How does a small protein grip a surface where greasy side chains lie right beside charged ones? It has to cover the hydrophobic groups without stranding a charge away from both water and a partner. That was the problem posed by our target, a ribbon-helix-helix domain-containing protein, and we followed it through a series of substitutions in a minibinder of 79 residues.

The target sequence was: MRTQRKRSLSIAGHRTSVSLEEPFWTGLREIAAERNLPLTALIAEIDLARAEDNLSSALRLHVLAHYRAMAGRSA

The binder started as: SLPSKADIRRFANKIRERLIANGISPEEAQKAAEEIENEEDLTLESLFAIVAQPHPKMTPEQRQQFMAFVVKKYDELNQ

Backbone model:
Amino acid sequence: MRTQRKRSLSIAGHRTSVSLEEPFWTGLREIAAERNLPLTALIAEIDLARAEDNLSSALRLHVLAHYRAMAGRSA
Amino acid sequence: SLPSKADIRRFANKIRERLIANGISPEEAQKAAEEIENEEDLTLESLFAIVAQPHPKMTPEQRQQFMAFVVKKYDELNQ
Repeated sequence: MRTQRKRSLSIAGHRTSVSLEEPFWTGLREIAAERNLPLTALIAEIDLARAEDNLSSALRLHVLAHYRAMAGRSA
Repeated sequence: SLPSKADIRRFANKIRERLIANGISPEEAQKAAEEIENEEDLTLESLFAIVAQPHPKMTPEQRQQFMAFVVKKYDELNQ
């Protein structure tokens, strides 16, 4: 089931609404924990650096890149 | 090049077997495999949405390892 979960977050001083499937929320939380960052700080960092037109796409790509890097190390 | 239907079926079966190994019921694992085979445009994004639902029996560490496995097999499928 691919239900998106909407969260309203304070990003760089602005309220931003982000909608992602729960697996991507879980992935972001895992990445944030590994980096000892609050989730909102991680999202702000991705938002600042993104090349994608929208934030949700950039967040999904960030999560996928994280697991791809792990797969390379586990080879 | 695009993977064949047979390649996709073998890939889906690998995912099903790993889900079962991680404690997912055979019925739920079979459903995920069928969703993979029926996906018209199988991308990492659509695949992640199908297989990475939280499951109460998986720890965060098991989920991370499972997702790394999924990505590795997806990359092999598309080589």

All the structures and effects described here came from computation, and none from experiment.

In the starting model, the binder relied mainly on its third and fourth helices. From helix 3, L44, E45, F48 and A52 covered a patch formed by target P23, F24, R60, L64 and Y67. From helix 4, M67, A68 and V71 met the target's stretch from Y67 to A71. Around them lay salt bridges, joining binder E39, R63 and D75 to target R2, E30 and R68, respectively. This was our initial working design, and a variant replaced the working design only by improving on it.

We began with R63N and D75E, which were predicted to make the binder bind worse. Both sat in helix 4, where R63 had rested against target T26 and paired with E30, and D75 had paired with target R68. Asparagine removed a charge, while glutamate moved one farther out. Either could have mattered, but the variant could not be placed reliably on the target, so its contacts were unknown.

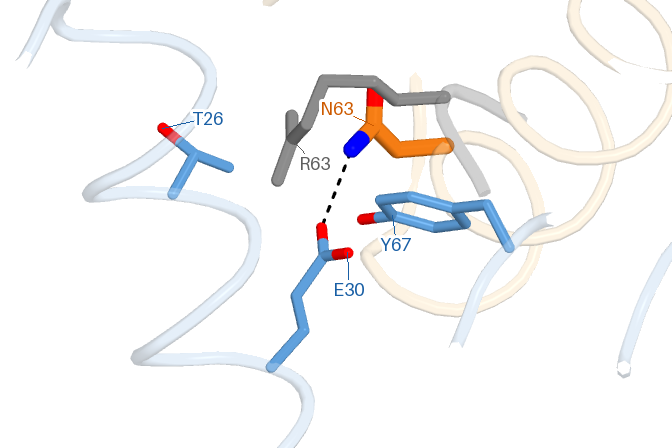
R63N is shown near target T26, E30 and Y67, with the old side chain gray, the new one orange and the target's residues blue. Here and below, any dashes link polar atoms that lie close in one sampled model; some don't hold up in repeat predictions, and the text doesn't count them.

With Q53S and Q64W, the complex was expected to be less stable. Binder Q53, in helix 3, had touched target P23 and hydrogen-bonded to the backbone of M1. Binder Q64, in helix 4, had lain against target E30 and M70 and hydrogen-bonded to E34. No dependable arrangement emerged, so we could only infer that serine was too short, tryptophan too bulky, or both.

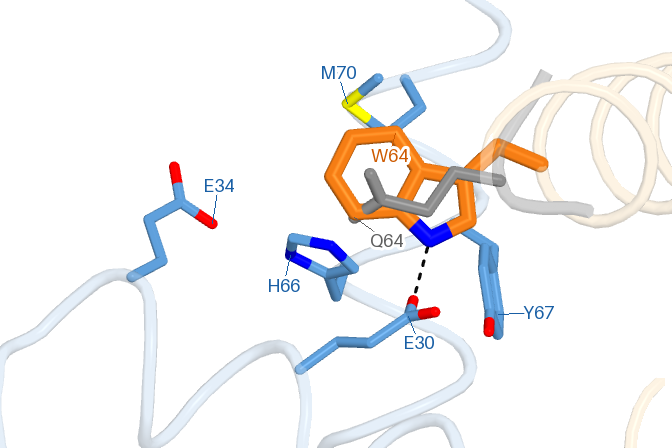
Q64W is shown with target E30, E34, H66, Y67 and M70.

The pair F48I and R63A hindered predicted binding. The ring of binder F48 had spanned target F24, L64 and Y67, and isoleucine, although hydrophobic, offered less reach and no flat face. Alanine meanwhile gave up the charge that had paired with target E30. The binding geometry was uncertain, and the two effects could not be separated.

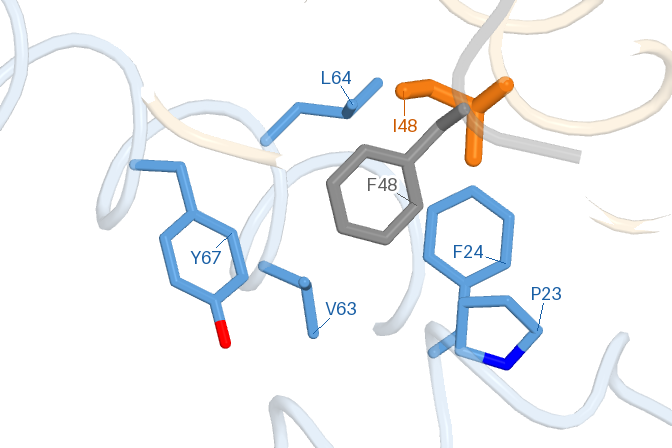
F48I is shown among target P23, F24, V63, L64 and Y67.

Together, F48M and D75P were computed to make binding far worse, leaving no trustworthy model of the complex. Methionine put a flexible chain where the binder's ring had met the hydrophobic patch. Proline removed the partner of target R68 and, having no backbone amide hydrogen, may also have disturbed helix 4.

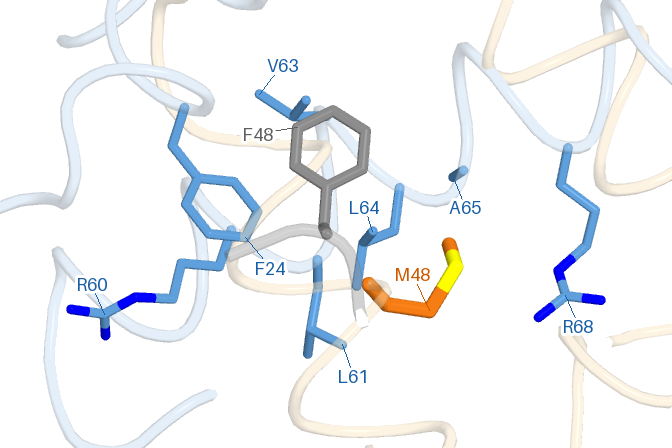
F48M is overlaid on the earlier design's pose, near target F24, R60, V63 and L64.

Once the binder acquired E45Y and Q64Y, the modelled complex was less stable. Binder E45 had lain against target F24 and R60, and binder Q64 against target E30 and M70. Aromatic rings can bury more surface, but they need room, and perhaps these partly charged spots lacked it. Where the tyrosines would settle remained unresolved.

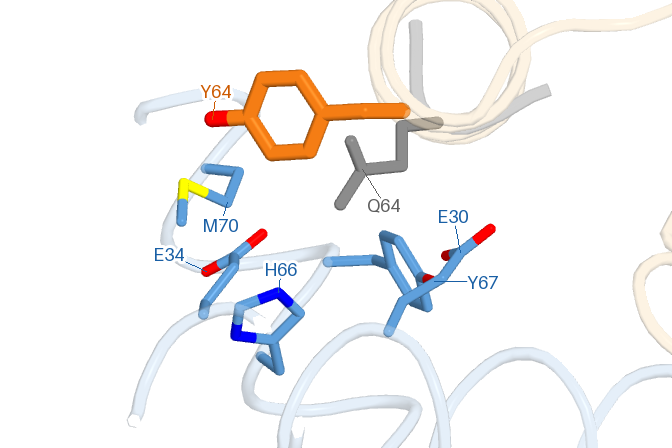
Q64Y is shown beside target E30, E34, H66, Y67 and M70.

On its own, D75N was roughly neutral for predicted binding. Trading the acid for an amide ended the salt bridge to target R68, and the asparagine found no lasting partner. Among other shifts, binder L44 now reached R68, which may have compensated. That bridge therefore seemed dispensable here, and the starting sequence remained the working design.

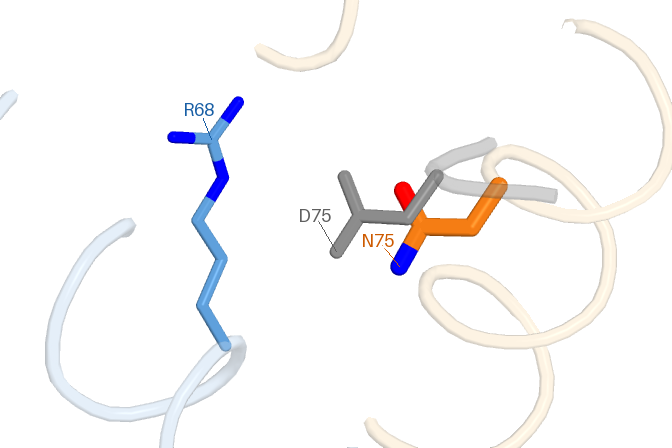
D75N is shown with target R68.

The substitutions A52L and V71K were predicted to make the binder hold the target far more weakly. Binder A52 had fitted against target P23, and binder V71 against target Y67, R68 and A71. Leucine may have crowded a close fit, or lysine may have been repelled by target R68. Without a reliable structure, both remained conjecture.

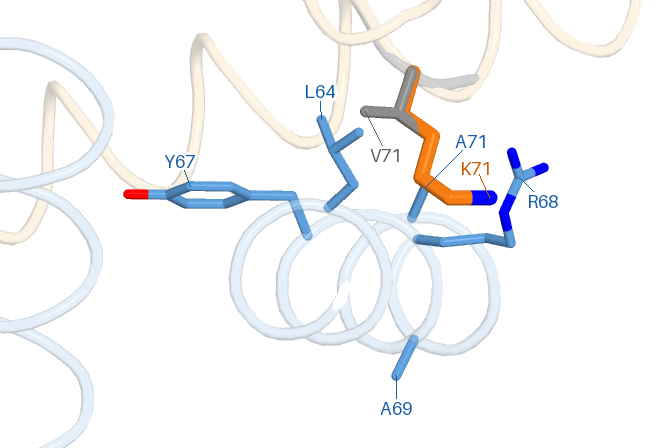
V71K is overlaid on the earlier design's pose, near target Y67, R68 and A71.

With L44F, the complex was expected to be more stable. In helix 3, leucine had touched target L64, and phenylalanine kept that contact while extending to target R68. Arginine has a hydrocarbon stem and a flat head, both good surfaces for a ring, which plausibly explained the gain. Packing shifted elsewhere too, with binder E45 reaching target L64 and binder A68 and V71 losing some contact. This variant became the working design.

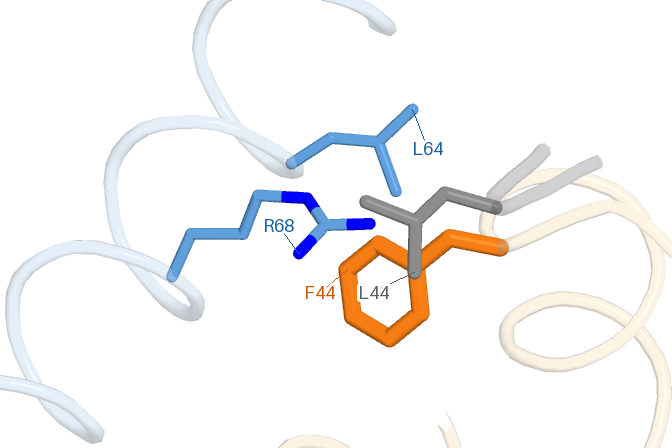
L44F is shown with target L64 and R68.

In that background, E45D hindered computed binding. Binder E45 had been resting on target L64, whereas aspartate only grazed target F24, R60 and L64. The charge was unchanged and the chain was one methylene shorter, so reach appeared to matter here. Binder V71 regained its contact with target R68, but we kept the glutamate.

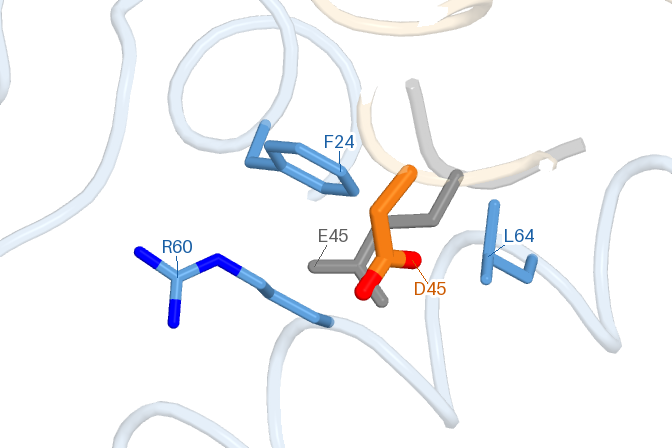
E45D is shown near target F24, R60 and L64.

Next, Q53E and Y74I were predicted to make the binder bind better. Binder Q53 had leaned on target P23, while glutamate merely brushed M1 and P23. In helix 4, Y74 had skimmed target R68, and isoleucine made no persistent contact. Those local changes did not explain the gain. Elsewhere, binder E45 moved from target L64 to R60, and binder A49 and M67 reached target E21 and T26, respectively. Both substitutions joined L44F in the working design, with neither earning separate credit.

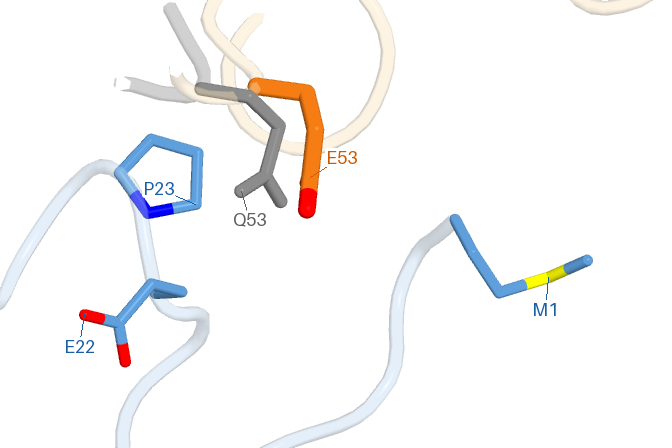
Q53E is shown with target M1, E22 and P23.

Given F48R and R63K, the modelled complex was far less stable and had no well-defined arrangement. Binder F48 had been nestled among target P23, F24, V63, L64 and Y67, a costly place to bury a charge. That made arginine the likelier culprit, although lysine at binder position 63, while still positive, could also have altered the pairing with target E30.

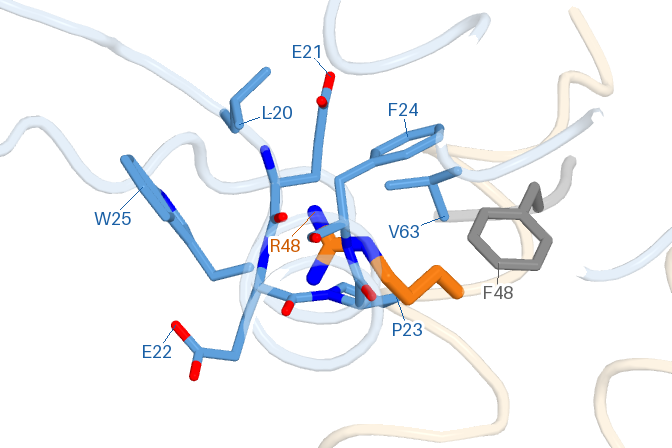
F48R is overlaid on the earlier design's pose, near target E21, P23, F24 and V63.

For this binder, S46W left predicted binding about where it was. The serine in helix 3 had touched target R2, and tryptophan touched both M1 and R2, while binder E45 lost its hold on target R60. Perhaps these changes cancelled, or perhaps covering a chain end, often a mobile region, was worth little. Serine stayed.

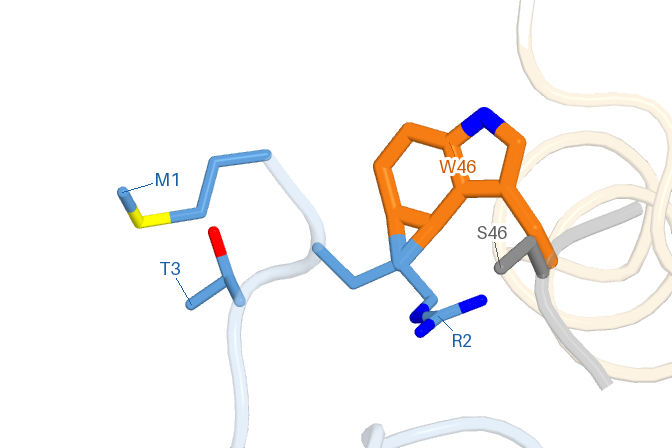
S46W is shown beside target M1, R2 and T3.

In helix 4, M67I and V71D were computed to make binding much worse. Binder M67 had stretched across target P23, T26 and Y67, and binder V71 had met target Y67 and R68. Isoleucine was shorter and branched, and aspartate put a charge beside an aromatic ring. Either might have spoiled the packing, though the new contacts could not be established.

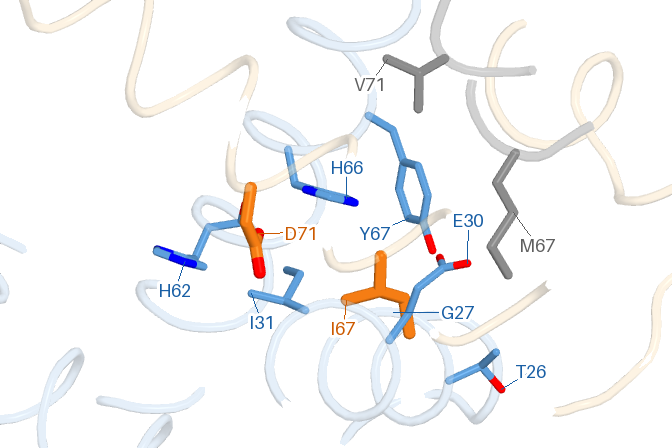
The M67I, V71D variant is overlaid on the earlier design's pose, near target T26, E30, H66 and Y67.

When the binder took on A49Q, the complex was predicted to be more stable. The alanine in helix 3 had touched target R2 and E21. Glutamine preserved those contacts and added hydrogen bonds to the backbone of target M1 and T3, while binder E45 reached target E21. The new bonds plausibly outweighed packing lost by binder I50, P54 and M67, and Q49 entered the working design.

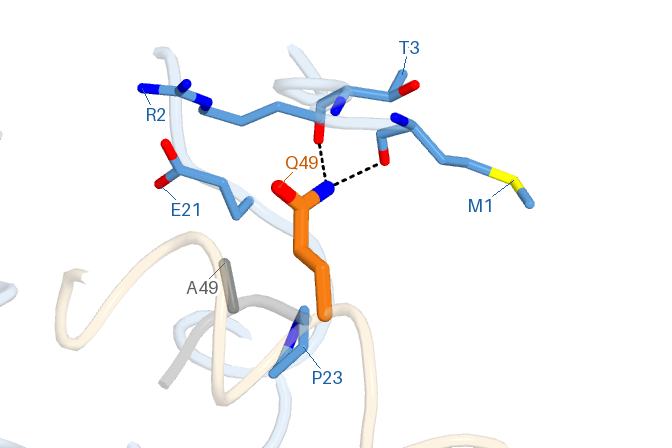
A49Q is shown with target M1, R2, T3, E21 and P23.

The reversal Q49A, combined with V51I, greatly hindered computed binding. Alanine still touched target E21 but lost R2 and the backbone hydrogen bonds. Binder position 51, in helix 3, had no regular target contact as either valine or isoleucine. The lost bonds may have contributed, but so might an effect of isoleucine within the binder, and the contacts alone did not account for so large a drop. The working design kept Q49.

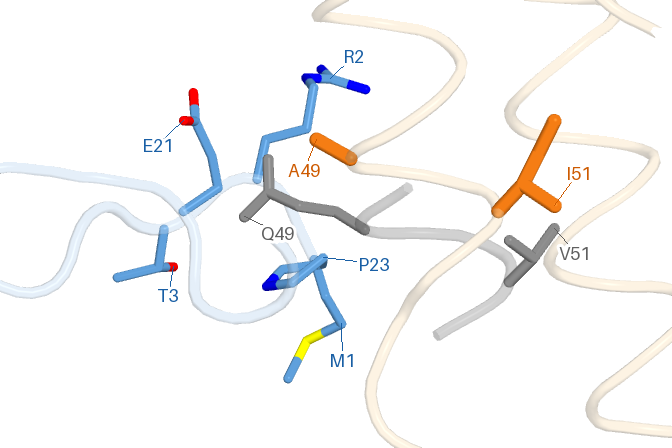
The Q49A, V51I variant is shown with target M1, R2, T3, E21 and P23.

With A21K, the binder was expected to bind much as before. This position lay in helix 1, away from the interface, and neither alanine nor lysine engaged the target. The added charge presumably just faced water, and it was not carried forward.

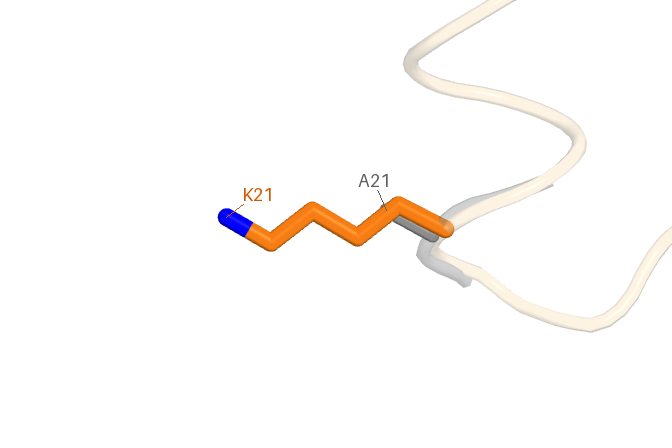
A21K is shown with no target residue close enough to be drawn.

With Q49A and P56E, the modelled complex was more stable. Alanine again gave up the backbone hydrogen bonds, this time keeping contact with target R2. Binder position 56 had no settled target contact before or after, but its neighbor H55 now lay against target P23 and T26. Replacing proline may have let this part of helix 3 rearrange, although binder E45, F48 and V71 each lost some packing and neither substitution was tested alone. Evidently Q49 was not essential, and both changes were kept.

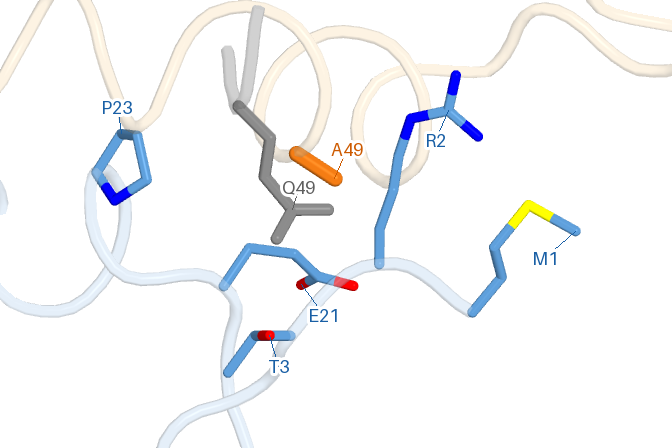
Q49A is shown near target M1, R2, T3, E21 and P23.

That variant was the best overall, with a confidently modelled interface and predicted binding far better than at the start. It carried L44F, Q53E, P56E and Y74I, with position 49 back at its original alanine.

Its sequence was: SLPSKADIRRFANKIRERLIANGISPEEAQKAAEEIENEEDLTFESLFAIVAEPHEKMTPEQRQQFMAFVVKKIDELNQ

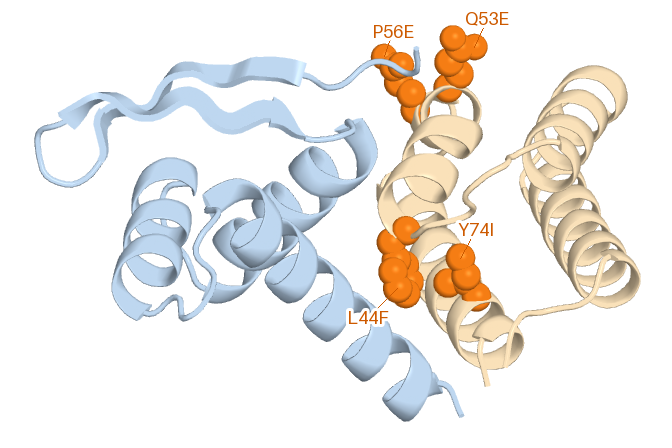
The whole final complex is shown with the target pale blue, the binder pale orange and the side chains that differ from the start as orange spheres.

So what did this target want? The predictions favored a hydrophobic center, with aromatic rings at binder positions 44 and 48 covering target L64, F24 and P23. Beside them, binder M67 and V71 met target Y67, while the small binder residues A52 and A68 fitted against target P23 and against M70 and A71, respectively. The benefit of F44 was shown directly, whereas the case for F48, A52, M67 and V71 rested on paired substitutions, and A68 was never varied.

Around that center, the predictions favored polar side chains with enough reach, most clearly glutamate over aspartate at binder position 45, which finished against target E21 and R60. Binder H55 lay on target P23 and T26, binder Q64 on target E30 and M70, and binder K72 on target A71. Binder E39 and D75 paired with target R2 and R68, though asparagine served about as well at 75. Position 49 could be alanine or glutamine depending on its company, and E53, E56 and I74 arrived in favorable pairs despite making little or no target contact.

The predictions went against variants that put a charge at binder position 48 or 71, removed the ring at 48, added bulk at 52 or 64, replaced R63, or introduced proline into helix 4. Each of those changes came with a second substitution, so they were best read as cautions when building on this hydrophobic center and its polar rim.